An arginine projects from a loop on the protein component of ribonuclease P from a Bacillota bacterium, near a sheet of aromatic side chains and a scattering of lysines. This protein was the target for a nanobody whose starting version could not be placed on it with confidence. All structures and binding effects described here came from computation rather than measurement.

Target sequence: MKGYETLKKNWEFKETFSKGRSFFNKYFVLYVRPLSTKKGQLKVAFCVGKKLGCAVRRNKIKRQMRHAFLSFENQVKREVAVIVIARGKVEEIDFSLICASLRDLCVKAKLINA

Starting nanobody: QVQLQESGGGLVQAGGSLRLSCKASGIILSTNLITWYRQAPGKERELVALIIGERSPRTVDSVKGRFTISRDNVQNTVYLEMNNLKPEDTAVYYCNALNLLTFDDYWGQGTQVTVSS

Backbone model:
Amino acid sequence: MKGYETLKKNWEFKETFSKGRSFFNKYFVLYVRPLSTKKGQLKVAFCVGKKLGCAVRRNKIKRQMRHAFLSFENQVKREVAVIVIARGKVEEIDFSLICASLRDLCVKAKLINA
Amino acid sequence: QVQLQESGGGLVQAGGSLRLSCKASGIILSTNLITWYRQAPGKERELVALIIGERSPRTVDSVKGRFTISRDNVQNTVYLEMNNLKPEDTAVYYCNALNLLTFDDYWGQGTQVTVSS
Repeated sequence: MKGYETLKKNWEFKETFSKGRSFFNKYFVLYVRPLSTKKGQLKVAFCVGKKLGCAVRRNKIKRQMRHAFLSFENQVKREVAVIVIARGKVEEIDFSLICASLRDLCVKAKLINA
Repeated sequence: QVQLQESGGGLVQAGGSLRLSCKASGIILSTNLITWYRQAPGKERELVALIIGERSPRTVDSVKGRFTISRDNVQNTVYLEMNNLKPEDTAVYYCNALNLLTFDDYWGQGTQVTVSS
């Protein structure tokens, strides 16, 4: 069973950016907003700015972010919407560092118990 | 056409202050994630401060208490107020705007800040 749903709708992005809390580190920005509509729900989106590369490169970065998040998503608090935005030179770091960096943000956001 | 124009850089002695400006045309800064980055010679570009919408500004720990990011919606301008400057703050400072719905992002050309000891 998938651990999360993809956050897709424009209004969901707007709500998360306007009402959510933000956290950041060297490579990523994370937004998190409480959900109250469905028990056990986790909605996630992975975003890469267009200046970080062509569509192929951006999709590769998104896949790496998705795989990294999946490695610990069962530890992530439910009933939230999460948007993760790649910033800076994410394509220059290895997968291990992507995992550590994303997990660090989830800990900072209290989505994972330390 | 979207343009971001940084200004306010220059040469200042350690302990001094500067106010950087990022003025936008073609987008509304209050609906974008605005980030200040800096890049010192021979170093990676690093995030310094960010502000989004109507939410509180945030800075990295190394400049906390010395740098403040703010916005003027009437002038469509974001500011980085830098106080108690240190030689390690010497860098080119860049403004970045990321549209949170389309993920179009834009960079300014940078403004040089030089802090002499």

Residues are numbered sequentially along each chain, not by an antibody scheme.

The first variant changed the nanobody's Phe103 to Glu and Asp105 to Ser, both in CDR3. Computed binding went down. Neither this variant nor its parent had a reliable pose, so no contacts could explain the drop. The starting design remained the current lead.

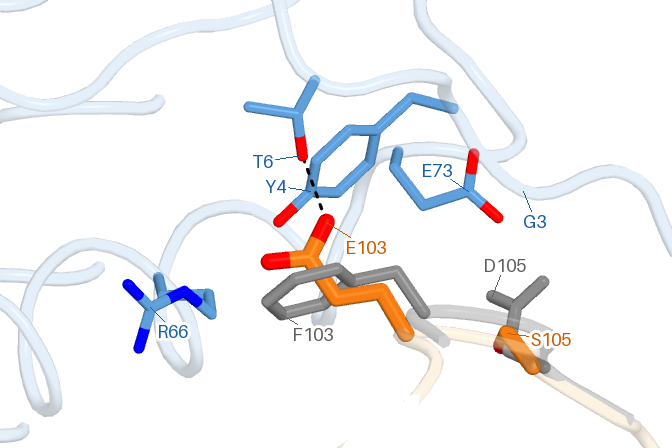
Phe103 to Glu and Asp105 to Ser near target Tyr4, Arg66 and Glu73, with the old binder laid onto the new pose, old side chains gray, new ones orange and target residues blue. In every panel, a dashed line is a polar contact in that particular model; some don't hold up in repeat predictions, and the text doesn't count them.

Changing Asp105 to Glu alone was predicted to be advantageous. The nanobody now took up a defined position, in which Glu105 formed a salt bridge with target Arg87, lay against target Lys51 and hydrogen-bonded to that lysine's backbone. Glutamate carries the same charge as aspartate on a longer arm, and the reach probably suited these basic residues. This became the current lead.

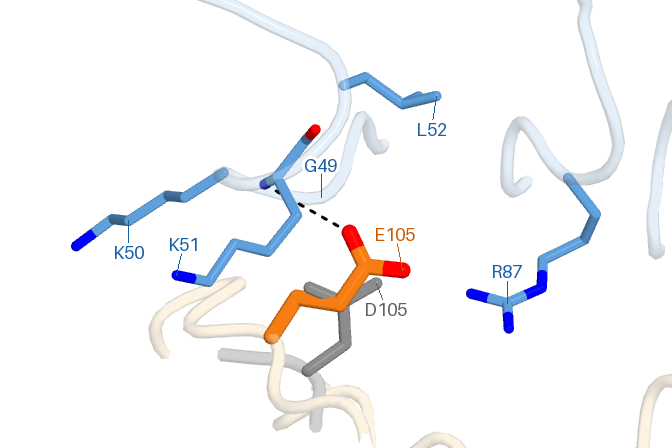
Asp105 to Glu beside target Lys50, Lys51 and Arg87.

With Phe103 to Ile and Asp104 to Trp, computed binding fell sharply. In the current lead, Phe103 rested on target Cys47 and made a main-chain hydrogen bond with target Lys50, while Asp104 paired with that lysine's charge. The variant had no dependable pose. Losing the salt bridge was a plausible cause, though the two changes could not be separated.

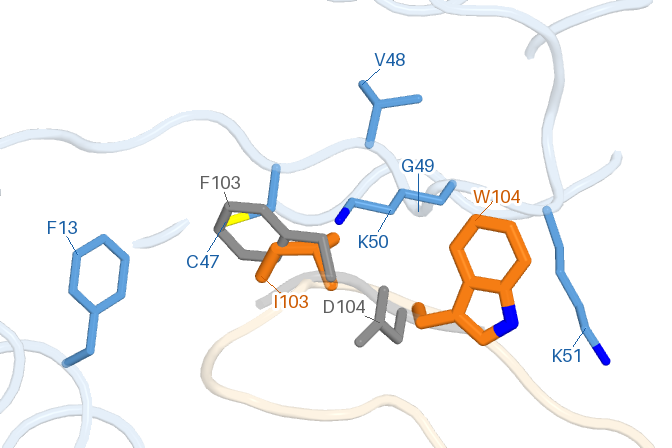
Phe103 to Ile and Asp104 to Trp near target Cys47, Lys50 and Lys51.

Leu33 to Asn in CDR1, together with Phe103 to His, was predicted to be very damaging. Leu33 had only grazed target Tyr31, Ile85 and Arg87, whereas Phe103 had sat against Cys47. Both replacements were more polar, and the model could no longer place the nanobody. Histidine may have been a poor match for the nonpolar patch, but it was not tried alone.

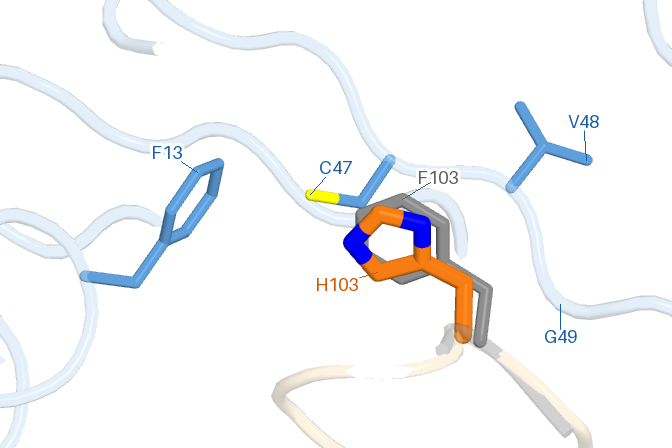
Phe103 to His near target Phe13 and Cys47, with the variant laid onto the earlier design's pose.

Next came Arg55 to Ile in CDR2 and Phe103 to Leu. Computed binding went far down. Isoleucine could not reproduce the hydrogen bond from Arg55 to the backbone of target Ser18, and leucine put a branched side chain where the ring had met Cys47. No clear pose remained to show which mattered more.

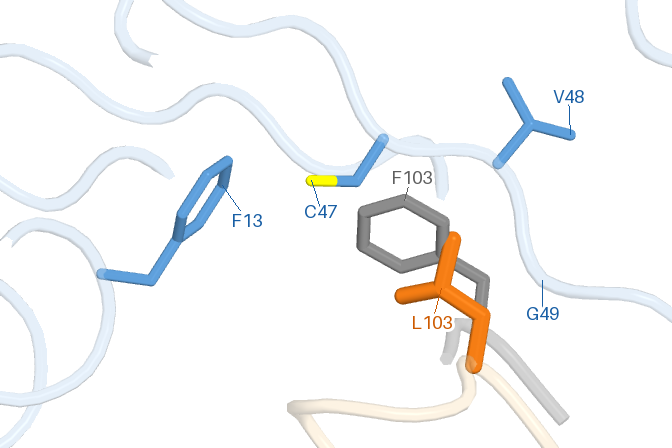
Phe103 to Leu near target Phe13, Cys47 and Val48.

Thr102 to Ser, in CDR3, was predicted to be tolerated, with no real gain. Threonine had just brushed target Lys50. Serine's backbone hydrogen-bonded to it, and neighbouring Leu101 gained contact with target Phe13, but these adjustments were not enough to displace the current lead.

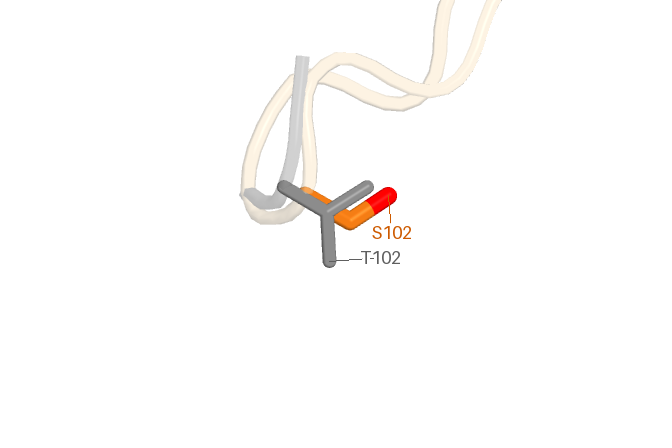
Thr102 to Ser, with no target residue close enough to be drawn.

When Thr102 to Ser was combined with Phe103 to Met, computed binding went up. Ser102 again bonded to target Lys50 through its backbone. Met103 kept the main-chain bond to Lys50 and extended the packing from Cys47 along target Val48 and Gly49. Since serine alone had been neutral, the gain probably came from methionine, whose flexible, unbranched chain can follow a strand more closely than a ring. Both changes entered the current lead.

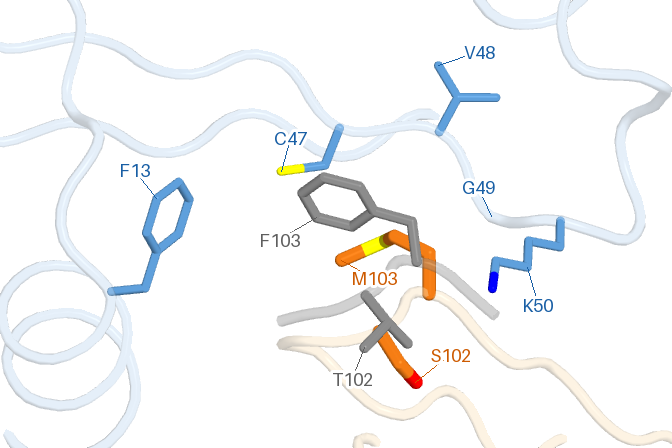
Thr102 to Ser and Phe103 to Met along target Cys47, Val48, Gly49 and Lys50.

Leu33 to Glu, with Ile52 to Tyr and Ser56 to Asn in CDR2, was predicted to be strongly advantageous. Where leucine had hardly reached the target, Glu33 formed a salt bridge with Arg87 and both hydrogen-bonded to and leaned on Tyr31. Tyr52 kept isoleucine's contact with target Phe17 but not that with Tyr31, and Asn56, like serine, only skimmed target Ser22.

Elsewhere, the nanobody's Leu98 settled on Arg87, its Arg58 met target Phe23 while nearing the like charge of Arg21, and its Arg55 lost the bond to Ser18. The new acid looked the likeliest contributor, although this variant could not establish that. All three changes were carried forward.

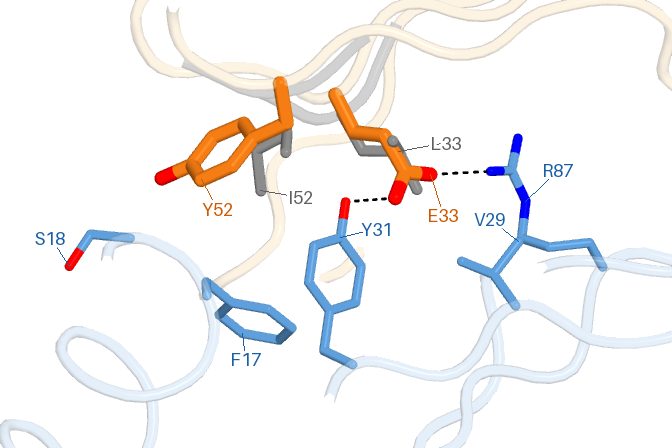
Leu33 to Glu and Ile52 to Tyr facing target Phe17, Tyr31 and Arg87.

Changing Arg55 to Asp left computed binding about level. Arginine had been making only slight contact with target Ser18 and Lys19. Aspartate lay against target Arg21 and hydrogen-bonded to the side chain and backbone of Ser22, while the nanobody's Leu100 reached Tyr31. These contacts looked favorable and did not explain the flat result. Arg55 stayed.

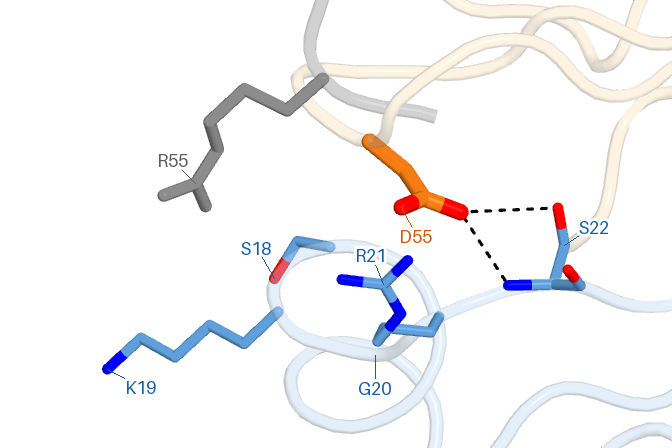
Arg55 to Asp beside target Lys19, Arg21 and Ser22.

Leu101 to Phe with Glu105 to Tyr was predicted to be damaging. Phe101 added target Phe13 to leucine's contact with Lys14, and Tyr105 lay over target Gly49 and Lys51. The salt bridge from position 105 to Arg87 was gone, however. Extra packing and a new hydrogen bond from the nanobody's Thr35 to that arginine apparently did not make up for it.

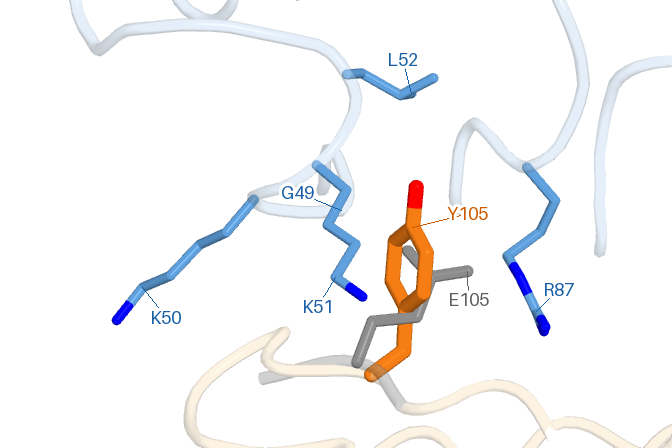
Glu105 to Tyr near target Gly49, Lys51 and Arg87.

Tyr52 to Trp lowered computed binding. Tryptophan kept tyrosine's contact with target Phe17, added a hydrogen bond to its backbone and reached Tyr31, while the nanobody's Glu105 and Trp107 gained contacts with Lys51. The contacts did not account for the loss; the larger ring may simply have fitted less comfortably.

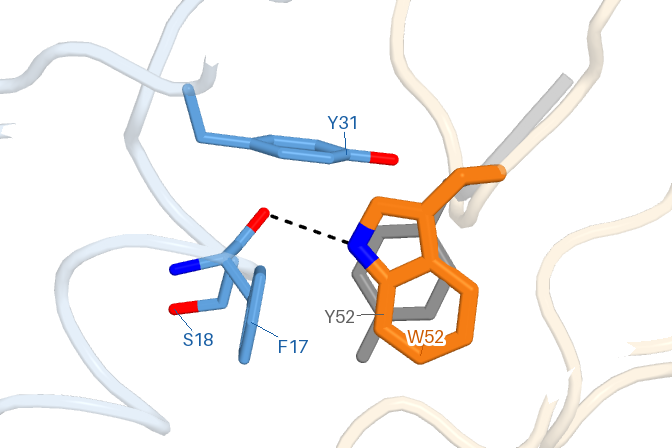
Tyr52 to Trp beside target Phe17, Ser18 and Tyr31.

A variant with Glu33 to Ser and, in CDR3, Asn96 to Val was predicted to be severely damaging. Glu33 had engaged both Tyr31 and Arg87 of the target, and Asn96 had hydrogen-bonded to the same arginine. Serine is short and uncharged, and valine's side chain cannot hydrogen-bond. The pose became uncertain, plausibly because Arg87 lost both partners at once.

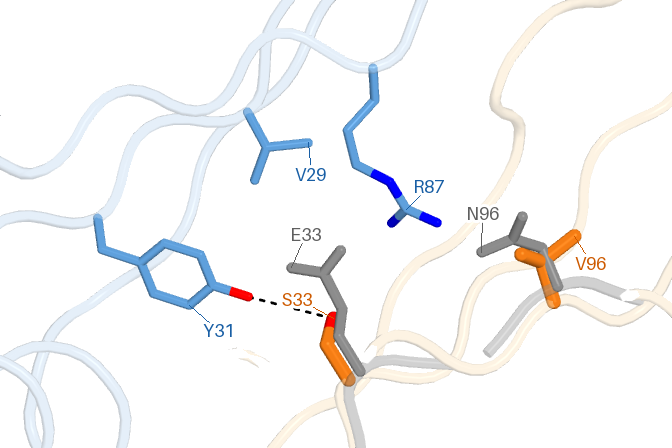
Glu33 to Ser and Asn96 to Val near target Tyr31 and Arg87.

Computed binding dropped steeply with Leu50 to Gly and Tyr52 to Val, both in CDR2. Leucine had covered target Phe24 and Val29, whereas glycine scarcely met Phe24. Val52 touched Tyr31 instead of Phe17, and Glu33 no longer rested on Tyr31. Shrinking both side chains probably left this hydrophobic face poorly filled.

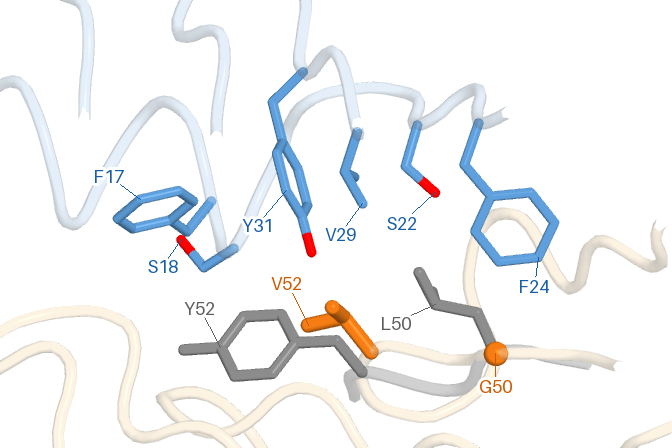
Leu50 to Gly and Tyr52 to Val over target Phe17, Phe24, Val29 and Tyr31.

Ser102 to Asn made no appreciable difference to computed binding. Both residues hydrogen-bonded to target Lys50 through their backbone, which would explain why the side chain mattered little. The current lead kept serine.

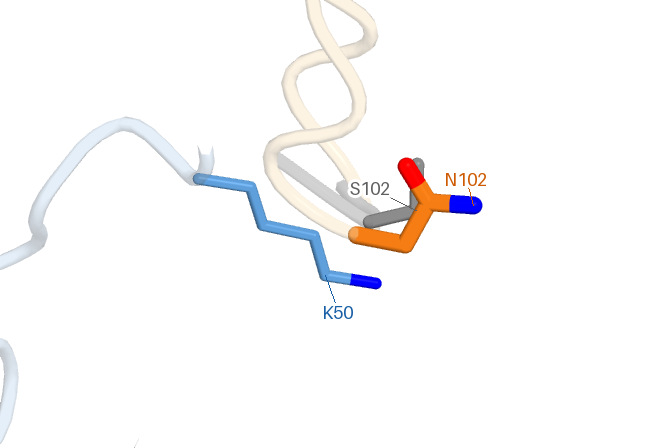
Ser102 to Asn beside target Lys50.

For Thr35 to Gln, in CDR1, the prediction was a large loss of binding. Threonine had sat just within reach of target Arg87, and with glutamine no trustworthy pose emerged. So light a contact did not explain the size of the effect, but a longer side chain may have crowded the arginine and its partners.

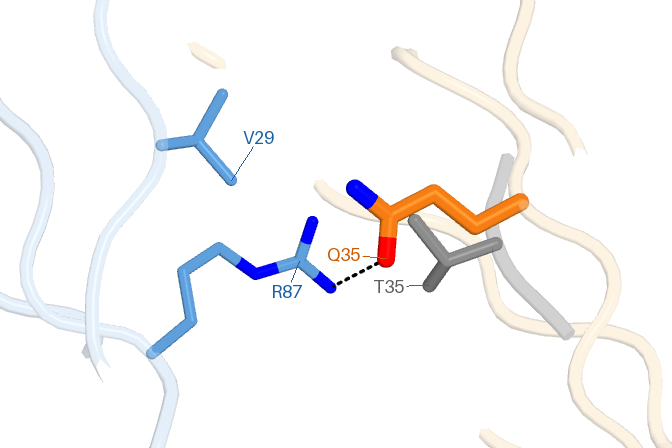
Thr35 to Gln near target Val29 and Arg87.

Returning Glu33 to Leu sent computed binding far down. The salt bridge to target Arg87 and the hydrogen bond to Tyr31 gave way to glancing contacts. The nanobody's Arg58 also left Phe23 and its Met103 left Ile85, although Thr35 gained a hydrogen bond to Arg87. This single change isolated Glu33 as a major support of the predicted binding.

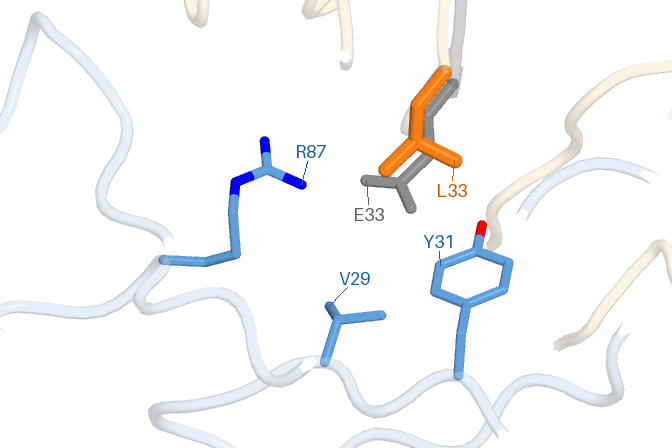
Glu33 to Leu facing target Val29, Tyr31 and Arg87.

Glu33 to Leu, Tyr52 to Phe and Glu105 to Asp together were predicted to be highly damaging. The variant removed one acid paired with target Arg87, shortened the other and took the hydroxyl off the ring lying on Phe17. It had no settled pose. Because Leu33 alone had already been costly, little could be concluded about Phe52.

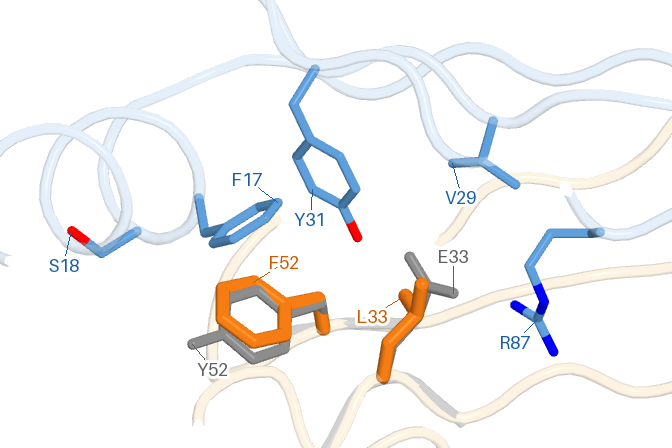
Glu33 to Leu and Tyr52 to Phe near target Phe17, Tyr31 and Arg87, with the variant laid onto the earlier design's pose.

With Pro57 to Ala, in CDR2, computed binding went up. Neither residue touched the target consistently, but the nanobody's Asn56 now pressed against Ser22 and its Leu100 against Tyr31. Removing proline's backbone constraint may have let the loop sit closer. This variant became the current lead.

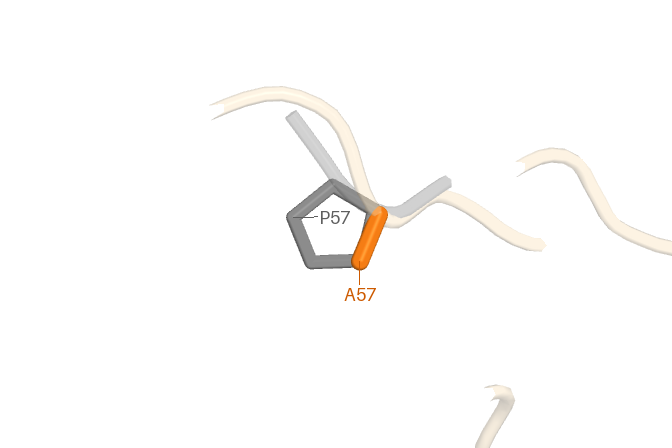
Pro57 to Ala, with no target residue close enough to be drawn.

Leu29 to Val, in CDR1, was predicted to be neutral. Neither side chain made lasting contact with the target, so trimming it presumably left the interface alone. Leu29 was retained.

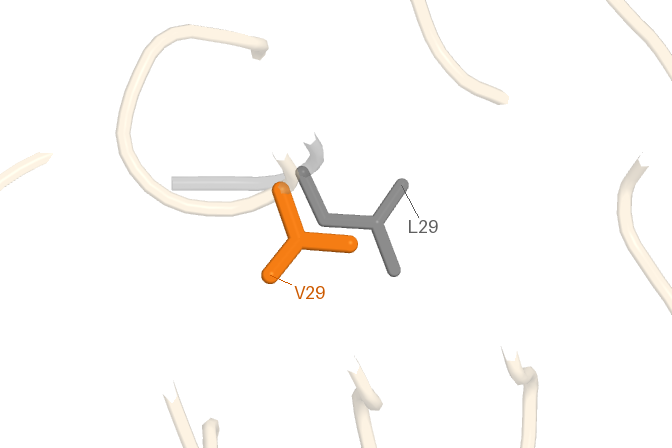
Leu29 to Val, with no target residue close enough to be drawn.

The best design overall was the Pro57 to Ala variant, which also carried Glu33, Tyr52, Asn56, Ser102, Met103 and Glu105. It had a confidently modelled interface and far better predicted binding than the start.

Final nanobody: QVQLQESGGGLVQAGGSLRLSCKASGIILSTNEITWYRQAPGKERELVALIYGERNARTVDSVKGRFTISRDNVQNTVYLEMNNLKPEDTAVYYCNALNLLSMDEYWGQGTQVTVSS

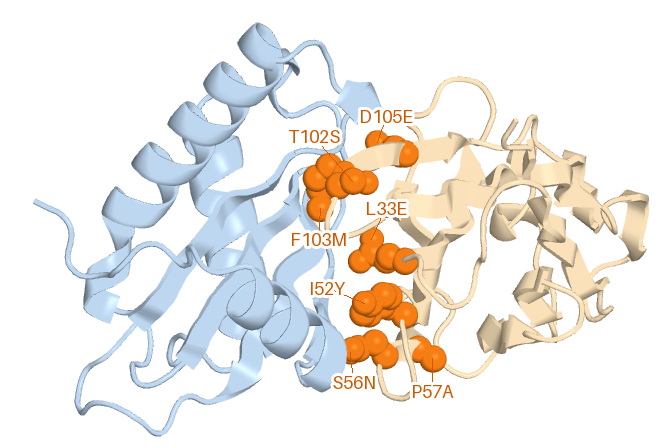
The whole final complex, with the target pale blue, the nanobody pale orange and side chains that differ from the start as orange spheres.

The predictions favored, above all, surrounding target Arg87 with glutamates at nanobody positions 33 and 105, accompanied by Asn96, Leu98 and a small Thr35. Along target Cys47 to Lys50 they favored a flexible, hydrophobic Met103, with main-chain hydrogen bonds and Asp104 holding the lysine. Target Phe17, Phe24, Val29 and Tyr31 were best covered by substantial side chains, Leu50 and Tyr52, with Leu100 and Leu101 alongside. Alanine suited position 57 better than proline. Framework Glu44 paired with target Lys26, and Leu47 and Val60 met Phe24, though none of these nanobody residues was varied.

Positions 29, 55 and 102 accepted the single changes tried. The predictions argued against removing or shortening the acids at Arg87, lengthening position 35 to glutamine, enlarging Tyr52 to tryptophan, or shrinking positions 50 and 52 together.